Interviewer: The target is a glycosyl transferase family 28 C-terminal domain-containing protein from Paenibacillus.

Target sequence: MIFVTVGSQRFPFPRLFQMVDQLIRDRVITGKVIAQVGYTDYQSDNMDIHQFLQESEMKECIRNSDIIVTHAGIGTITQCLESGKKIIVVPRKRELGEHVDNHQIEIANVFRDKKLITVANSQQEIQTIIEHMDSIHLQNYVRPESELVLALKQYVDQL

Starting binder: SRRKRRIIRRLLEEFVELEREVWDVAYQLEDENEPDGYYYRRLAERFLEAKAIEFLARVKKILQ

Computed backbone of the complex, before any changes:
Amino acid sequence: MIFVTVGSQRFPFPRLFQMVDQLIRDRVITGKVIAQVGYTDYQSDNMDIHQFLQESEMKECIRNSDIIVTHAGIGTITQCLESGKKIIVVPRKRELGEHVDNHQIEIANVFRDKKLITVANSQQEIQTIIEHMDSIHLQNYVRPESELVLALKQYVDQL
Amino acid sequence: SRRKRRIIRRLLEEFVELEREVWDVAYQLEDENEPDGYYYRRLAERFLEAKAIEFLARVKKILQ
């Protein structure tokens, strides 16, 4: 199963669902697809479309998925990674009217540079990633400890 | 004493759990409130700094 989600993000992101929908039509994606579209006005006979999911429903979709395709929202990324799932992140772009700035690209770059996620900017890149997913090596996500927590741990260890 | 050290370690574990919960909430609010959502990470940092000061004060009192 593939789960496509934009979480609770207020900005519409039809390009994400359009790309996935076309990959279904091209038979690159052949399993069940659940799409949580949020504020995006999108309809498709190829996907099980939900506007919003309750927290328990979101967790169930993540748990049952083999691959998650999502935007570069830091809350969505971390939730998916903490469940041990491989994700394909498509960052919103200011130039396409998908956001007021390009900070999603910055978020995506940080996680990609740590080898925690794959990043796609086009339908073809999503296809390439899906086709080679078994050979892509991603790091296990361990929630990083802040410098503050590390300092407190060191202080306590020295007592 | 071993009792004091055990209490302090339990307090540290509670702080680590709080820190995780605070960041989870901050990330969720950031996603919900873009473009201004980055303020929630800054608020989380300030809140956790204040809670760390409280933790250190509690440790100091226990060690007296």
């Amino acid at each position: 199963m593939i789960f496509v989600t934009v979480g609770s993000q207020r900005f519409p992101f039809p390009r994400l669902f359009q790309m996935v929908d076309q990959l279904i039509r091209d038979r690159v994606i052949t399993g069940k697809v659940i799409a949580q579209v949020g504020y995006t006005d999108y309809q498709s006979d190829n996907m099980d479309i939900h506007q919003f999911l309750q927290e328990s429903e979101m967790k169930e979709c993540i748990r049952n998925s083999d691959i998650i395709v999502t935007h570069a929202g830091i809350g969505t990324i971390t939730q998916c990674l903490e469940s041990g799932k491989k994700i394909i992140v498509v960052p919103r772009k200011r130039e396409l009217g998908e956001h007021v700035d390009n900070h999603q690209i910055e978020i995506a770059n940080v996680f990609r540079d740590k080898k925690l996620i794959t990043v796609a900017n086009s339908q073809q890149e999503i296809q390439t990633i899906i086709e080679h997913m078994d050979s892509i090596h991603l790091q296990n996500y361990v929630r990083p400890e802040s410098e503050l927590v590390l300092a407190l741990k060191q202080y306590v260890d020295q007592l | 004493s071993r009792r004091k050290r055990r209490i302090i370690r339990r307090l540290l574990e509670e702080f680590v759990e709080l820190e995780r919960e605070v960041w989870d909430v901050a990330y969720q609010l950031e996603d919900e409130n873009e473009p201004d959502g980055y303020y929630y990470r800054r608020l989380a940092e300030r809140f956790l700094e204040a809670k760390a000061i409280e933790f250190l004060a509690r440790v100091k009192k226990i060690l007296q």

All structures and outcomes here are a model's predictions, unverified by measurement.

What does aspartate in place of Pro35 do in the binder's loop?

Designer: Predicted binding improves, making this mutant the current lead. Proline's packing against target Phe11 and Val100 goes, and aspartate finds no lasting partner. However, binder Glu34 shifts onto target Phe11, and binder Glu30 reaches target Ile74 and His103, so the benefit may come from the loop resettling.

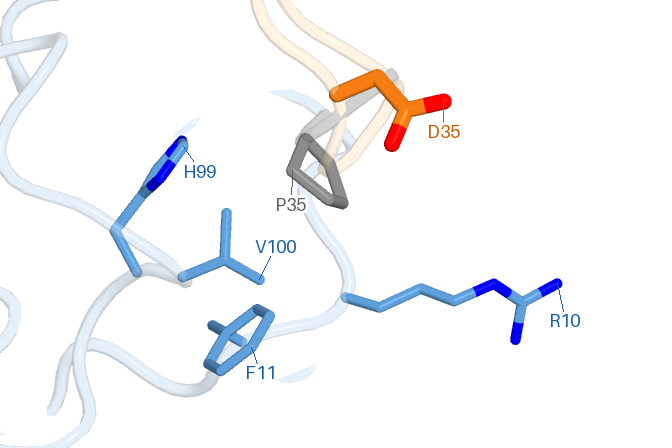
Aspartate (orange) in place of binder Pro35 (gray), with target Arg10, Phe11, His99 and Val100 in blue. Dashes in these pictures mark polar contacts in a single prediction; only those that persist from model to model count as bonds in the text.

Interviewer: In the first helix, what about leucine in place of Val16, isoleucine in place of Glu19 and aspartate in place of Arg20?

Designer: That ranks far worse, and the binder cannot be placed reliably. In the current lead, Glu19 hydrogen-bonds to target Ser146 and Arg20 forms a salt bridge with target Glu82. Isoleucine cannot make that hydrogen bond and aspartate may repel Glu82, though no change is isolated.

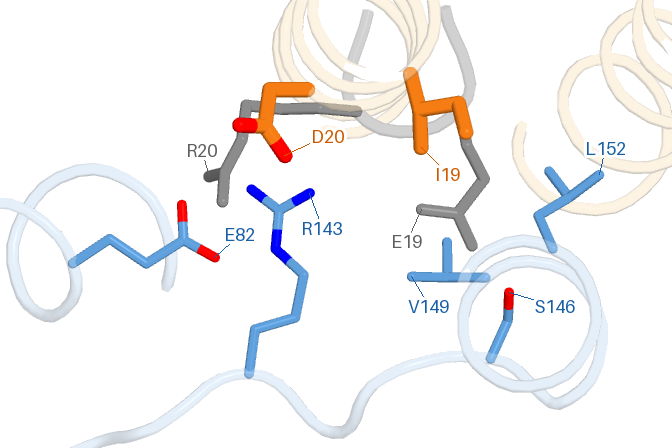
Isoleucine and aspartate in place of binder Glu19 and Arg20, with target Glu82, Arg143 and Ser146.

Interviewer: And aspartate in place of Glu19, histidine in place of Arg20 and threonine in place of Asp24?

Designer: This is a better predicted binder and becomes the current lead. Asp19 keeps the bond to target Ser146, while Thr24 and the His20 backbone hydrogen-bond to target Arg143. The old salt bridges go, but so do the like-charge pairings of Arg20 with target Arg143 and Asp24 with target Glu82, plausibly a worthwhile trade.

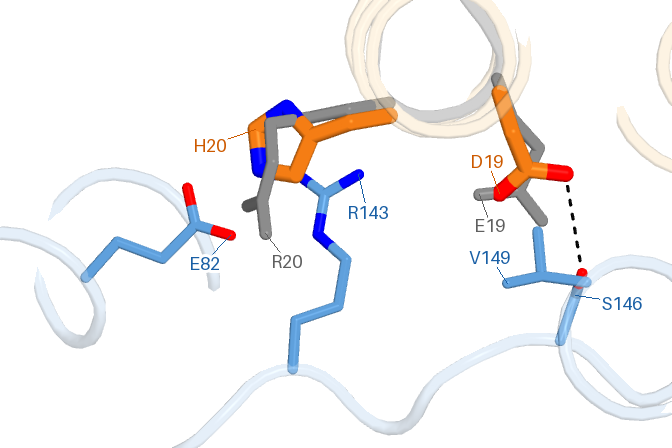
Histidine and aspartate in place of binder Arg20 and Glu19, with target Glu82, Arg143 and Ser146.

Interviewer: How about asparagine in place of Asp36, glutamate in place of Arg41 and tryptophan in place of Leu48?

Designer: Predicted binding is greatly reduced, with no dependable complex. Loop residue Asp36 lay against target Asp101, while the other two, in the second helix, only grazed target Ile74 and Leu148. Those contacts don't explain so large a loss.

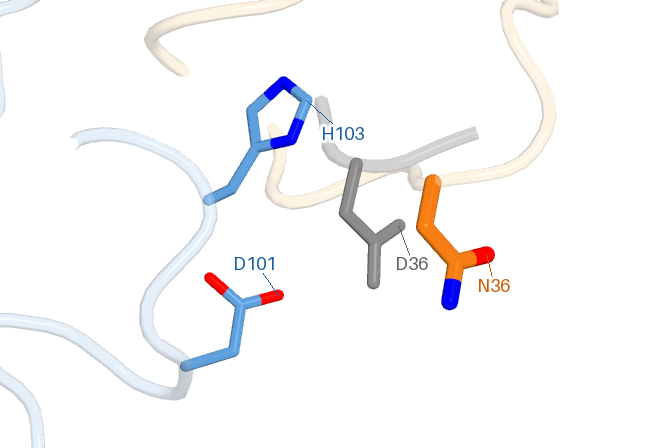
Asparagine in place of binder Asp36, with target Asp101 and His103.

Interviewer: What does aspartate in place of Glu32 do alone?

Designer: It ranks about the same and is not kept. Either acid only brushes target Ser8.

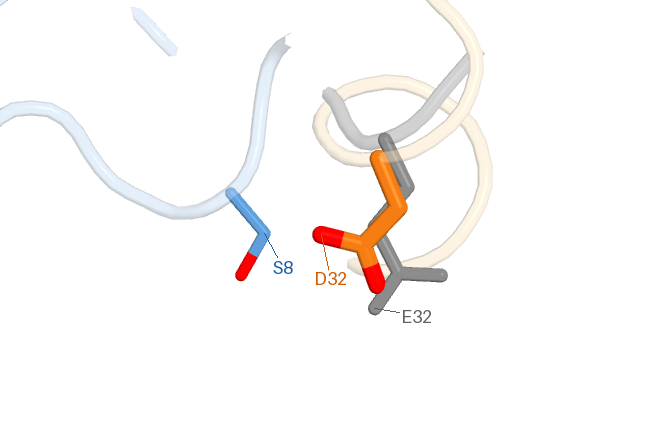
Aspartate in place of binder Glu32, with target Ser8.

Interviewer: What about proline in place of Asp19, glutamine in place of Glu32 and arginine in place of Tyr38?

Designer: The mutant badly underperforms in silico, and its position on the target is uncertain. Proline cannot bond to target Ser146 as aspartate did and may distort the helix. Replacing Tyr38, which rested on target His103, could also contribute.

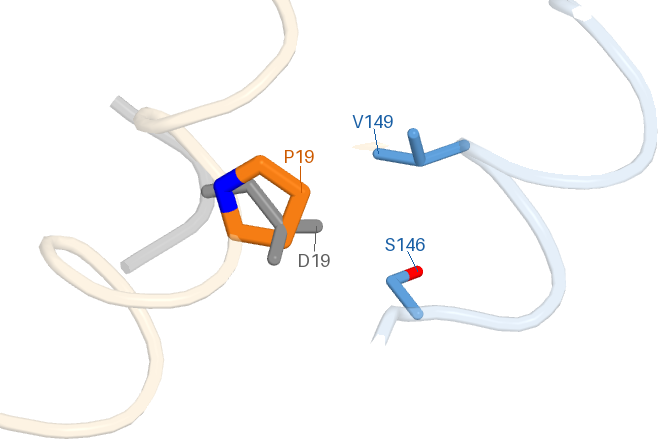
Proline in place of binder Asp19, with target Ser146 and Val149.

Interviewer: And tryptophan in place of Tyr27, in the first helix?

Designer: Predicted binding is essentially unchanged, so the current lead stays. The larger ring still lies on target Ile74 and Thr78 and also reaches Arg143. Meanwhile binder Glu34 loses contacts with target Gln9 and Arg10, perhaps offsetting that.

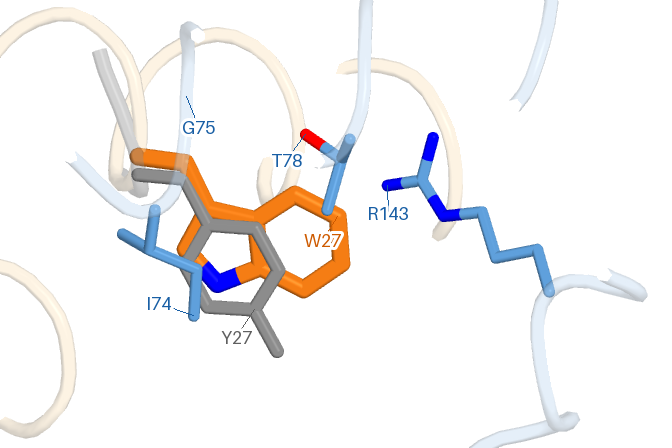
Tryptophan in place of binder Tyr27, with target Ile74, Thr78 and Arg143.

Interviewer: Suppose aspartate goes in place of each of Thr24, Glu32 and Glu34?

Designer: That ranks roughly level and is set aside. Asp24 regains its salt bridge to target Arg143 but sits near the like-charged Glu82. Asp32 settles against target Ser8, while the shortened Asp34 keeps target Phe11 and lets go of Gln9, Arg10 and His99.

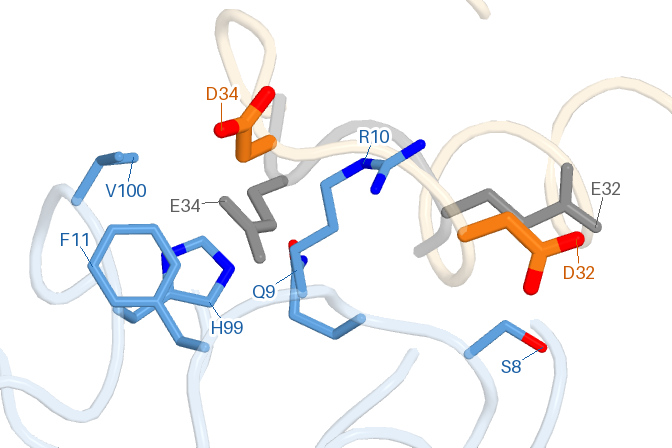
Aspartates in place of binder Glu34 and Glu32, with target Ser8, Gln9, Arg10, Phe11 and His99.

Interviewer: What of tryptophan in place of Tyr27, aspartate in place of Glu32 and proline in place of Glu34?

Designer: This mutant is predicted to bind far more tightly and becomes the current lead. Pro34 gives up a hydrogen bond to the target's Arg10 backbone but still nestles against Gln9, Phe11 and His99. Binder Asp35 now forms a salt bridge with target Arg10, Tyr38 bonds to target Glu106, and Trp27 reaches target Arg143. The first two changes were neutral alone, which points to proline, perhaps stiffening the loop, though it may need its companions.

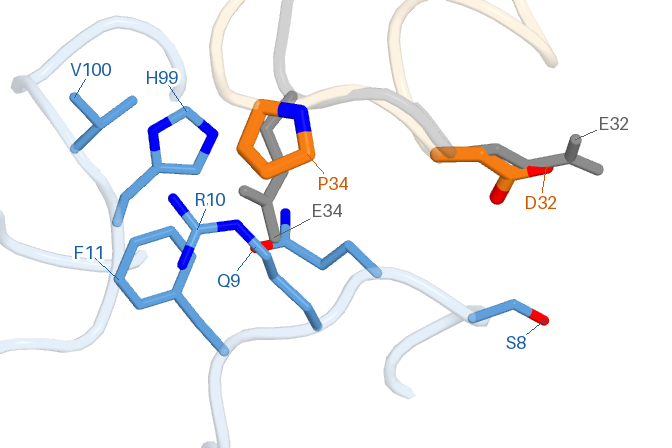
Proline and aspartate in place of binder Glu34 and Glu32, with target Ser8, Gln9, Phe11 and His99.

Interviewer: In the second helix, what does aspartate in place of Phe55 do?

Designer: It makes a far poorer predicted binder. The ring covered target Leu152 and Val156, whereas aspartate holds neither. A small charged group probably suits that greasy surface poorly.

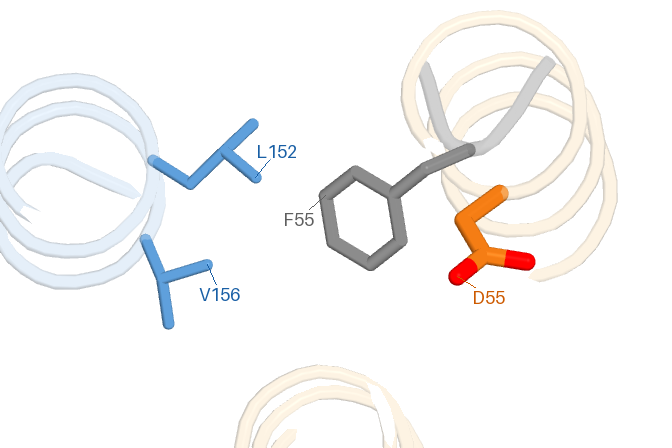
Aspartate in place of binder Phe55, with target Leu152 and Val156.

Interviewer: And threonine in place of Val16, glutamine in place of Glu30 and glutamate in place of Asp32?

Designer: Together they rank far worse. Thr16 still meets target Val149 and Glu32 leans on target Ser8, but Gln30 loses glutamate's hold on target Ile74 and His103. Binder Tyr38 also leaves target His103 and Glu106, so loosening around that histidine is a plausible cause.

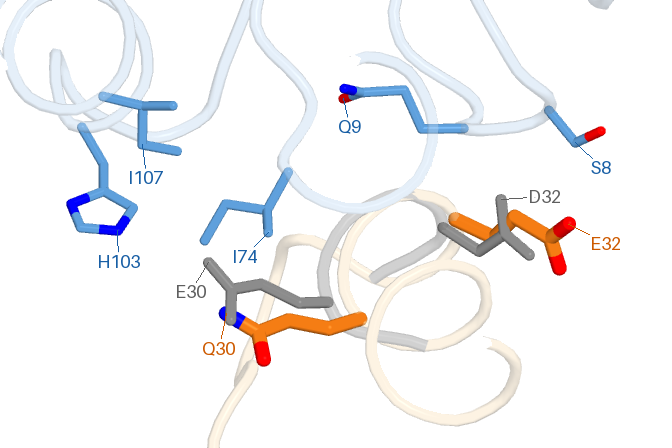
Glutamine and glutamate in place of binder Glu30 and Asp32, with target Ser8, Ile74 and His103.

Interviewer: How about tyrosine in place of Leu12, leucine in place of Arg41 and alanine in place of Leu63?

Designer: Predicted binding is reduced. Tyr12 trades target Val156 for Val149, Ala63 no longer reaches target Leu159, and Leu41 loses faint contact with target Ile74 and Ile107. Binder Glu30 also disengages, so the cost may be shared.

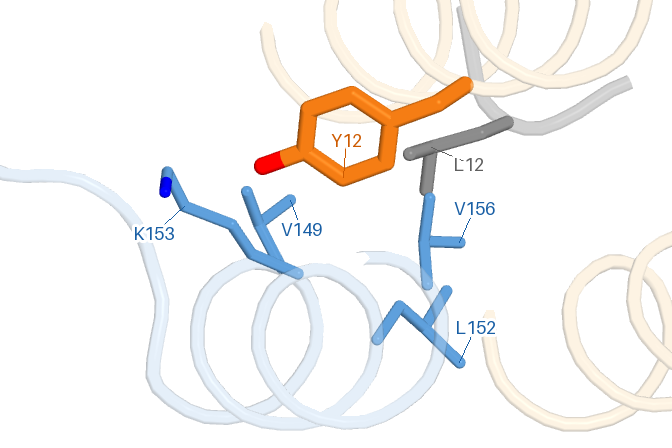
Tyrosine in place of binder Leu12, with target Val149, Leu152, Lys153 and Val156.

Interviewer: What follows from valine in place of Asp19, proline in place of Asp35 and threonine in place of Val59?

Designer: A much poorer predicted binder, with no trustworthy placement. The new side chains cannot reproduce Asp19's hydrogen bond to target Ser146 or Asp35's salt bridge to target Arg10, and threonine adds polarity where valine met target Tyr155. Any of these could matter.

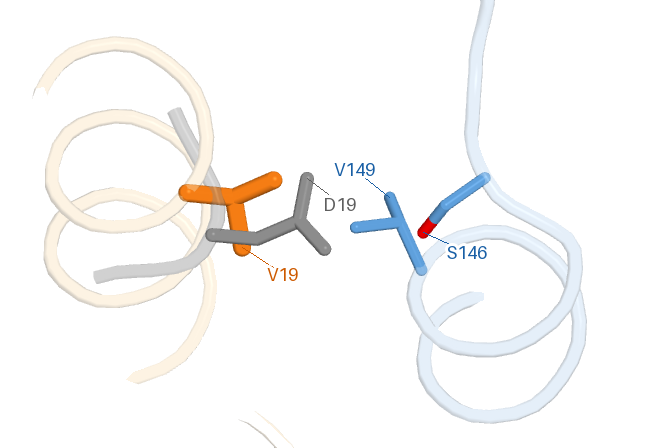
Valine in place of binder Asp19, with target Ser146 and Val149.

Interviewer: And methionine in place of Val16, glutamate in place of Asp32 and lysine in place of Asp35?

Designer: That mutant is predicted to bind far more weakly. Met16 spreads from target Val149 to Lys153 and Glu32 rests on target Ser8, but Lys35 loses the salt bridge to target Arg10, and binder Glu30 comes away too. The charge reversal is a reasonable suspect.

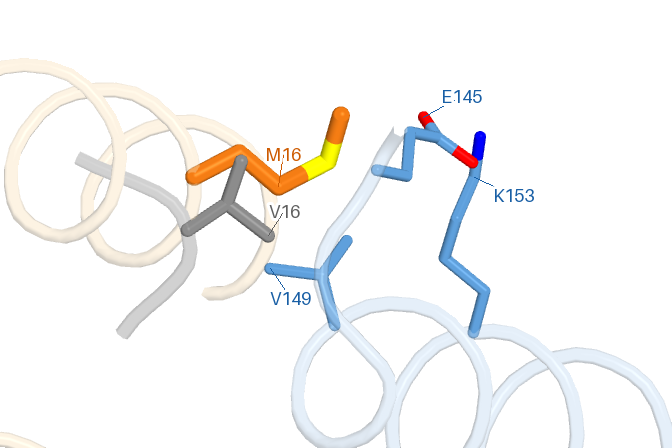
Methionine in place of binder Val16, with target Glu145, Val149 and Lys153.

Interviewer: What about methionine in place of Arg5, phenylalanine in place of Leu12 and glutamate in place of Asp31?

Designer: Predicted binding holds about steady, and the current lead stands. Met5 lies against target Leu159 instead of bonding to its backbone, and Phe12 keeps leucine's partners. Glu31 still hydrogen-bonds to target Gly75 and Thr76 and adds His71, so each seems an adequate substitute.

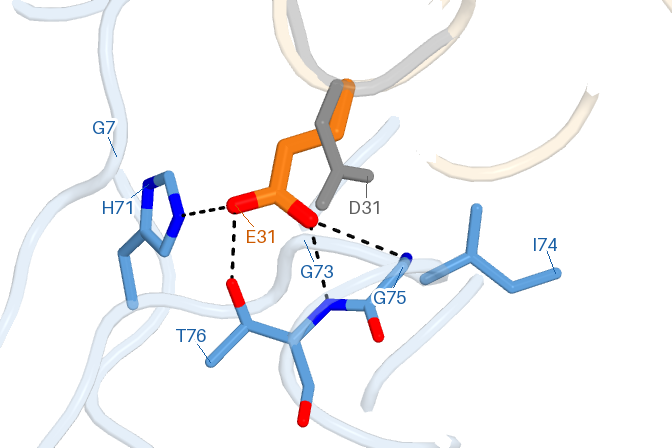
Glutamate in place of binder Asp31, with target His71, Gly73, Gly75 and Thr76.

Interviewer: How do asparagine in place of Gly37, leucine in place of Arg41 and methionine in place of Leu48 fare?

Designer: They rank far worse. The originals only skimmed the target, as Met48 still does, so direct contacts explain little. Binder Trp27 slips off target Thr78 and Arg143, possibly because losing glycine reshapes the loop.

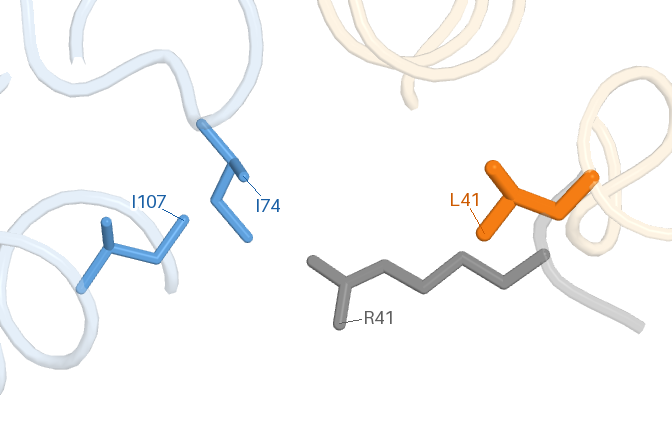
Leucine in place of binder Arg41, with target Ile74 and Ile107.

Interviewer: And glutamate in place of Asp32, glutamine in place of Leu56 and glutamate in place of Lys60?

Designer: Predicted binding drops sharply. Gln56 keeps target Tyr155 but loses Leu152, while Glu60 merely grazes that tyrosine and Glu32 meets target Ser8. A polar residue in the hydrophobic patch may be the trouble, although the binder's loop also loses packing on target Phe11 and His103.

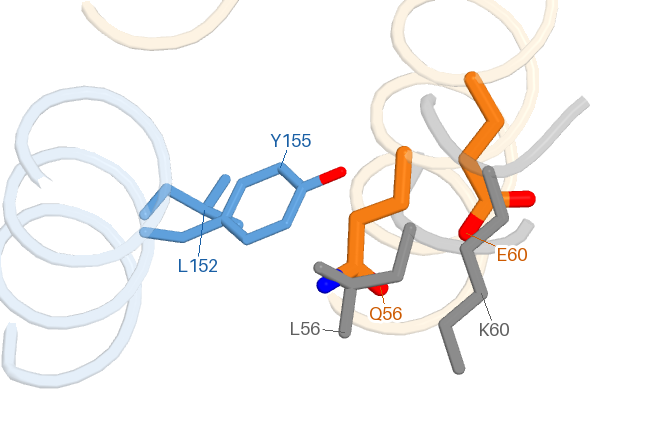
Glutamine and glutamate in place of binder Leu56 and Lys60, with target Leu152 and Tyr155.

Interviewer: What about arginine in place of Trp27, asparagine in place of Gln28 and isoleucine in place of Pro34?

Designer: This mutant heavily underperforms in silico. Arg27 gives up the ring's packing and brings positive charge near target Arg143. Ile34 leaves target Gln9 and Phe11, keeping His99 and adding His103. Asn28's closer contact with target Gly75 apparently cannot compensate.

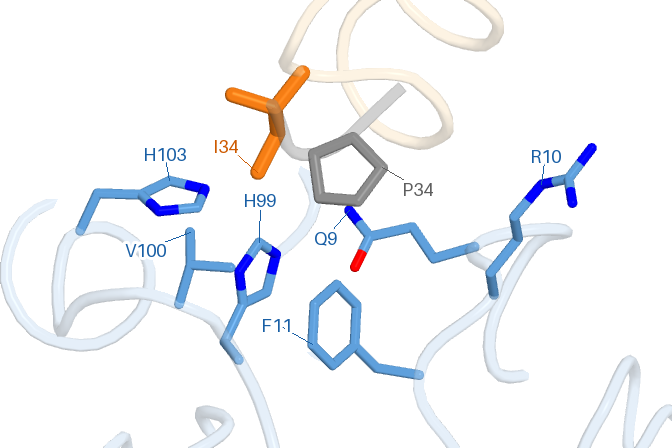
Isoleucine in place of binder Pro34, with target Gln9, Phe11, His99 and His103.

Interviewer: And arginine in place of Tyr38, tyrosine in place of Arg41 and leucine in place of Phe55?

Designer: It ranks worse. Arg38 loses the bond to target Glu106 and only brushes His103, while Tyr41 stays marginal. Leu55 holds target Leu152 but misses Val156, suggesting that size matters there as well as hydrophobicity.

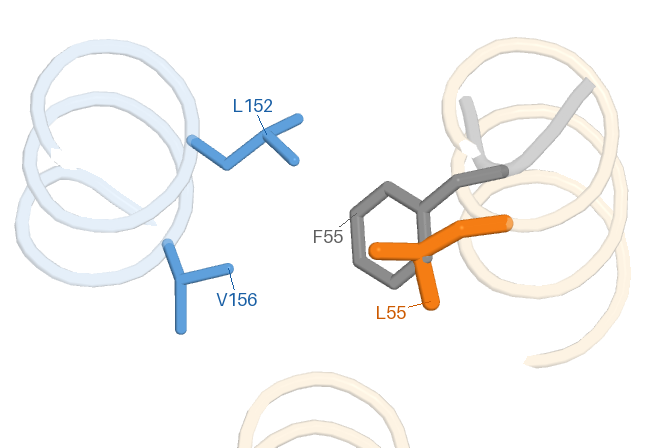
Leucine in place of binder Phe55, with target Leu152 and Val156.

Interviewer: Which design comes out best overall?

Designer: The current lead, carrying Asp19, His20, Thr24, Trp27, Asp32, Pro34 and Asp35. It ranks far better than the start, with a confidently predicted interface.

Final binder: SRRKRRIIRRLLEEFVELDHEVWTVAWQLEDDNPDDGYYYRRLAERFLEAKAIEFLARVKKILQ

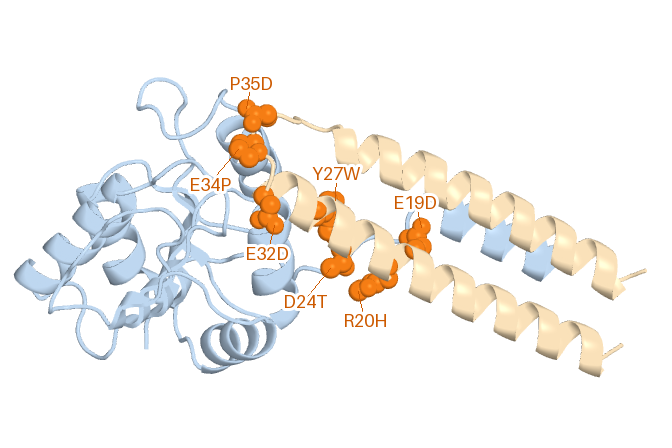
The final complex, with the target pale blue, the binder pale orange and side chains that differ from the start as orange spheres.

Interviewer: So what does this target want from a binder?

Designer: The predictions favor a hydrophobic face against the target stretch from Leu148 to Leu159, supplied by binder Ile8, Leu12, Phe15, Val16, Ala52, Phe55, Leu56, Val59 and Leu63. Phe55 has the clearest individual support.

Along the binder's first helix, they favor an acid at 19 for target Ser146, neutral polar residues at 20 and 24 beside target Arg143, and an aromatic ring at 27 over target Ile74 and Thr78. Acids at 30 and 31 hydrogen-bond to target His103 and the backbone around Gly75, respectively. In the binder's loop, they favor proline at 34 against target Phe11, aspartate at 35 for target Arg10, and tyrosine at 38 for target His103 and Glu106.

They disfavor polar residues in the hydrophobic face, nonpolar residues at 19, and positive charge at 27, 35 or 38. Every mutant replacing binder Arg41 also ranks worse, despite its faint contacts. Most of these changes come in groups, so the preferences at single positions remain inferences.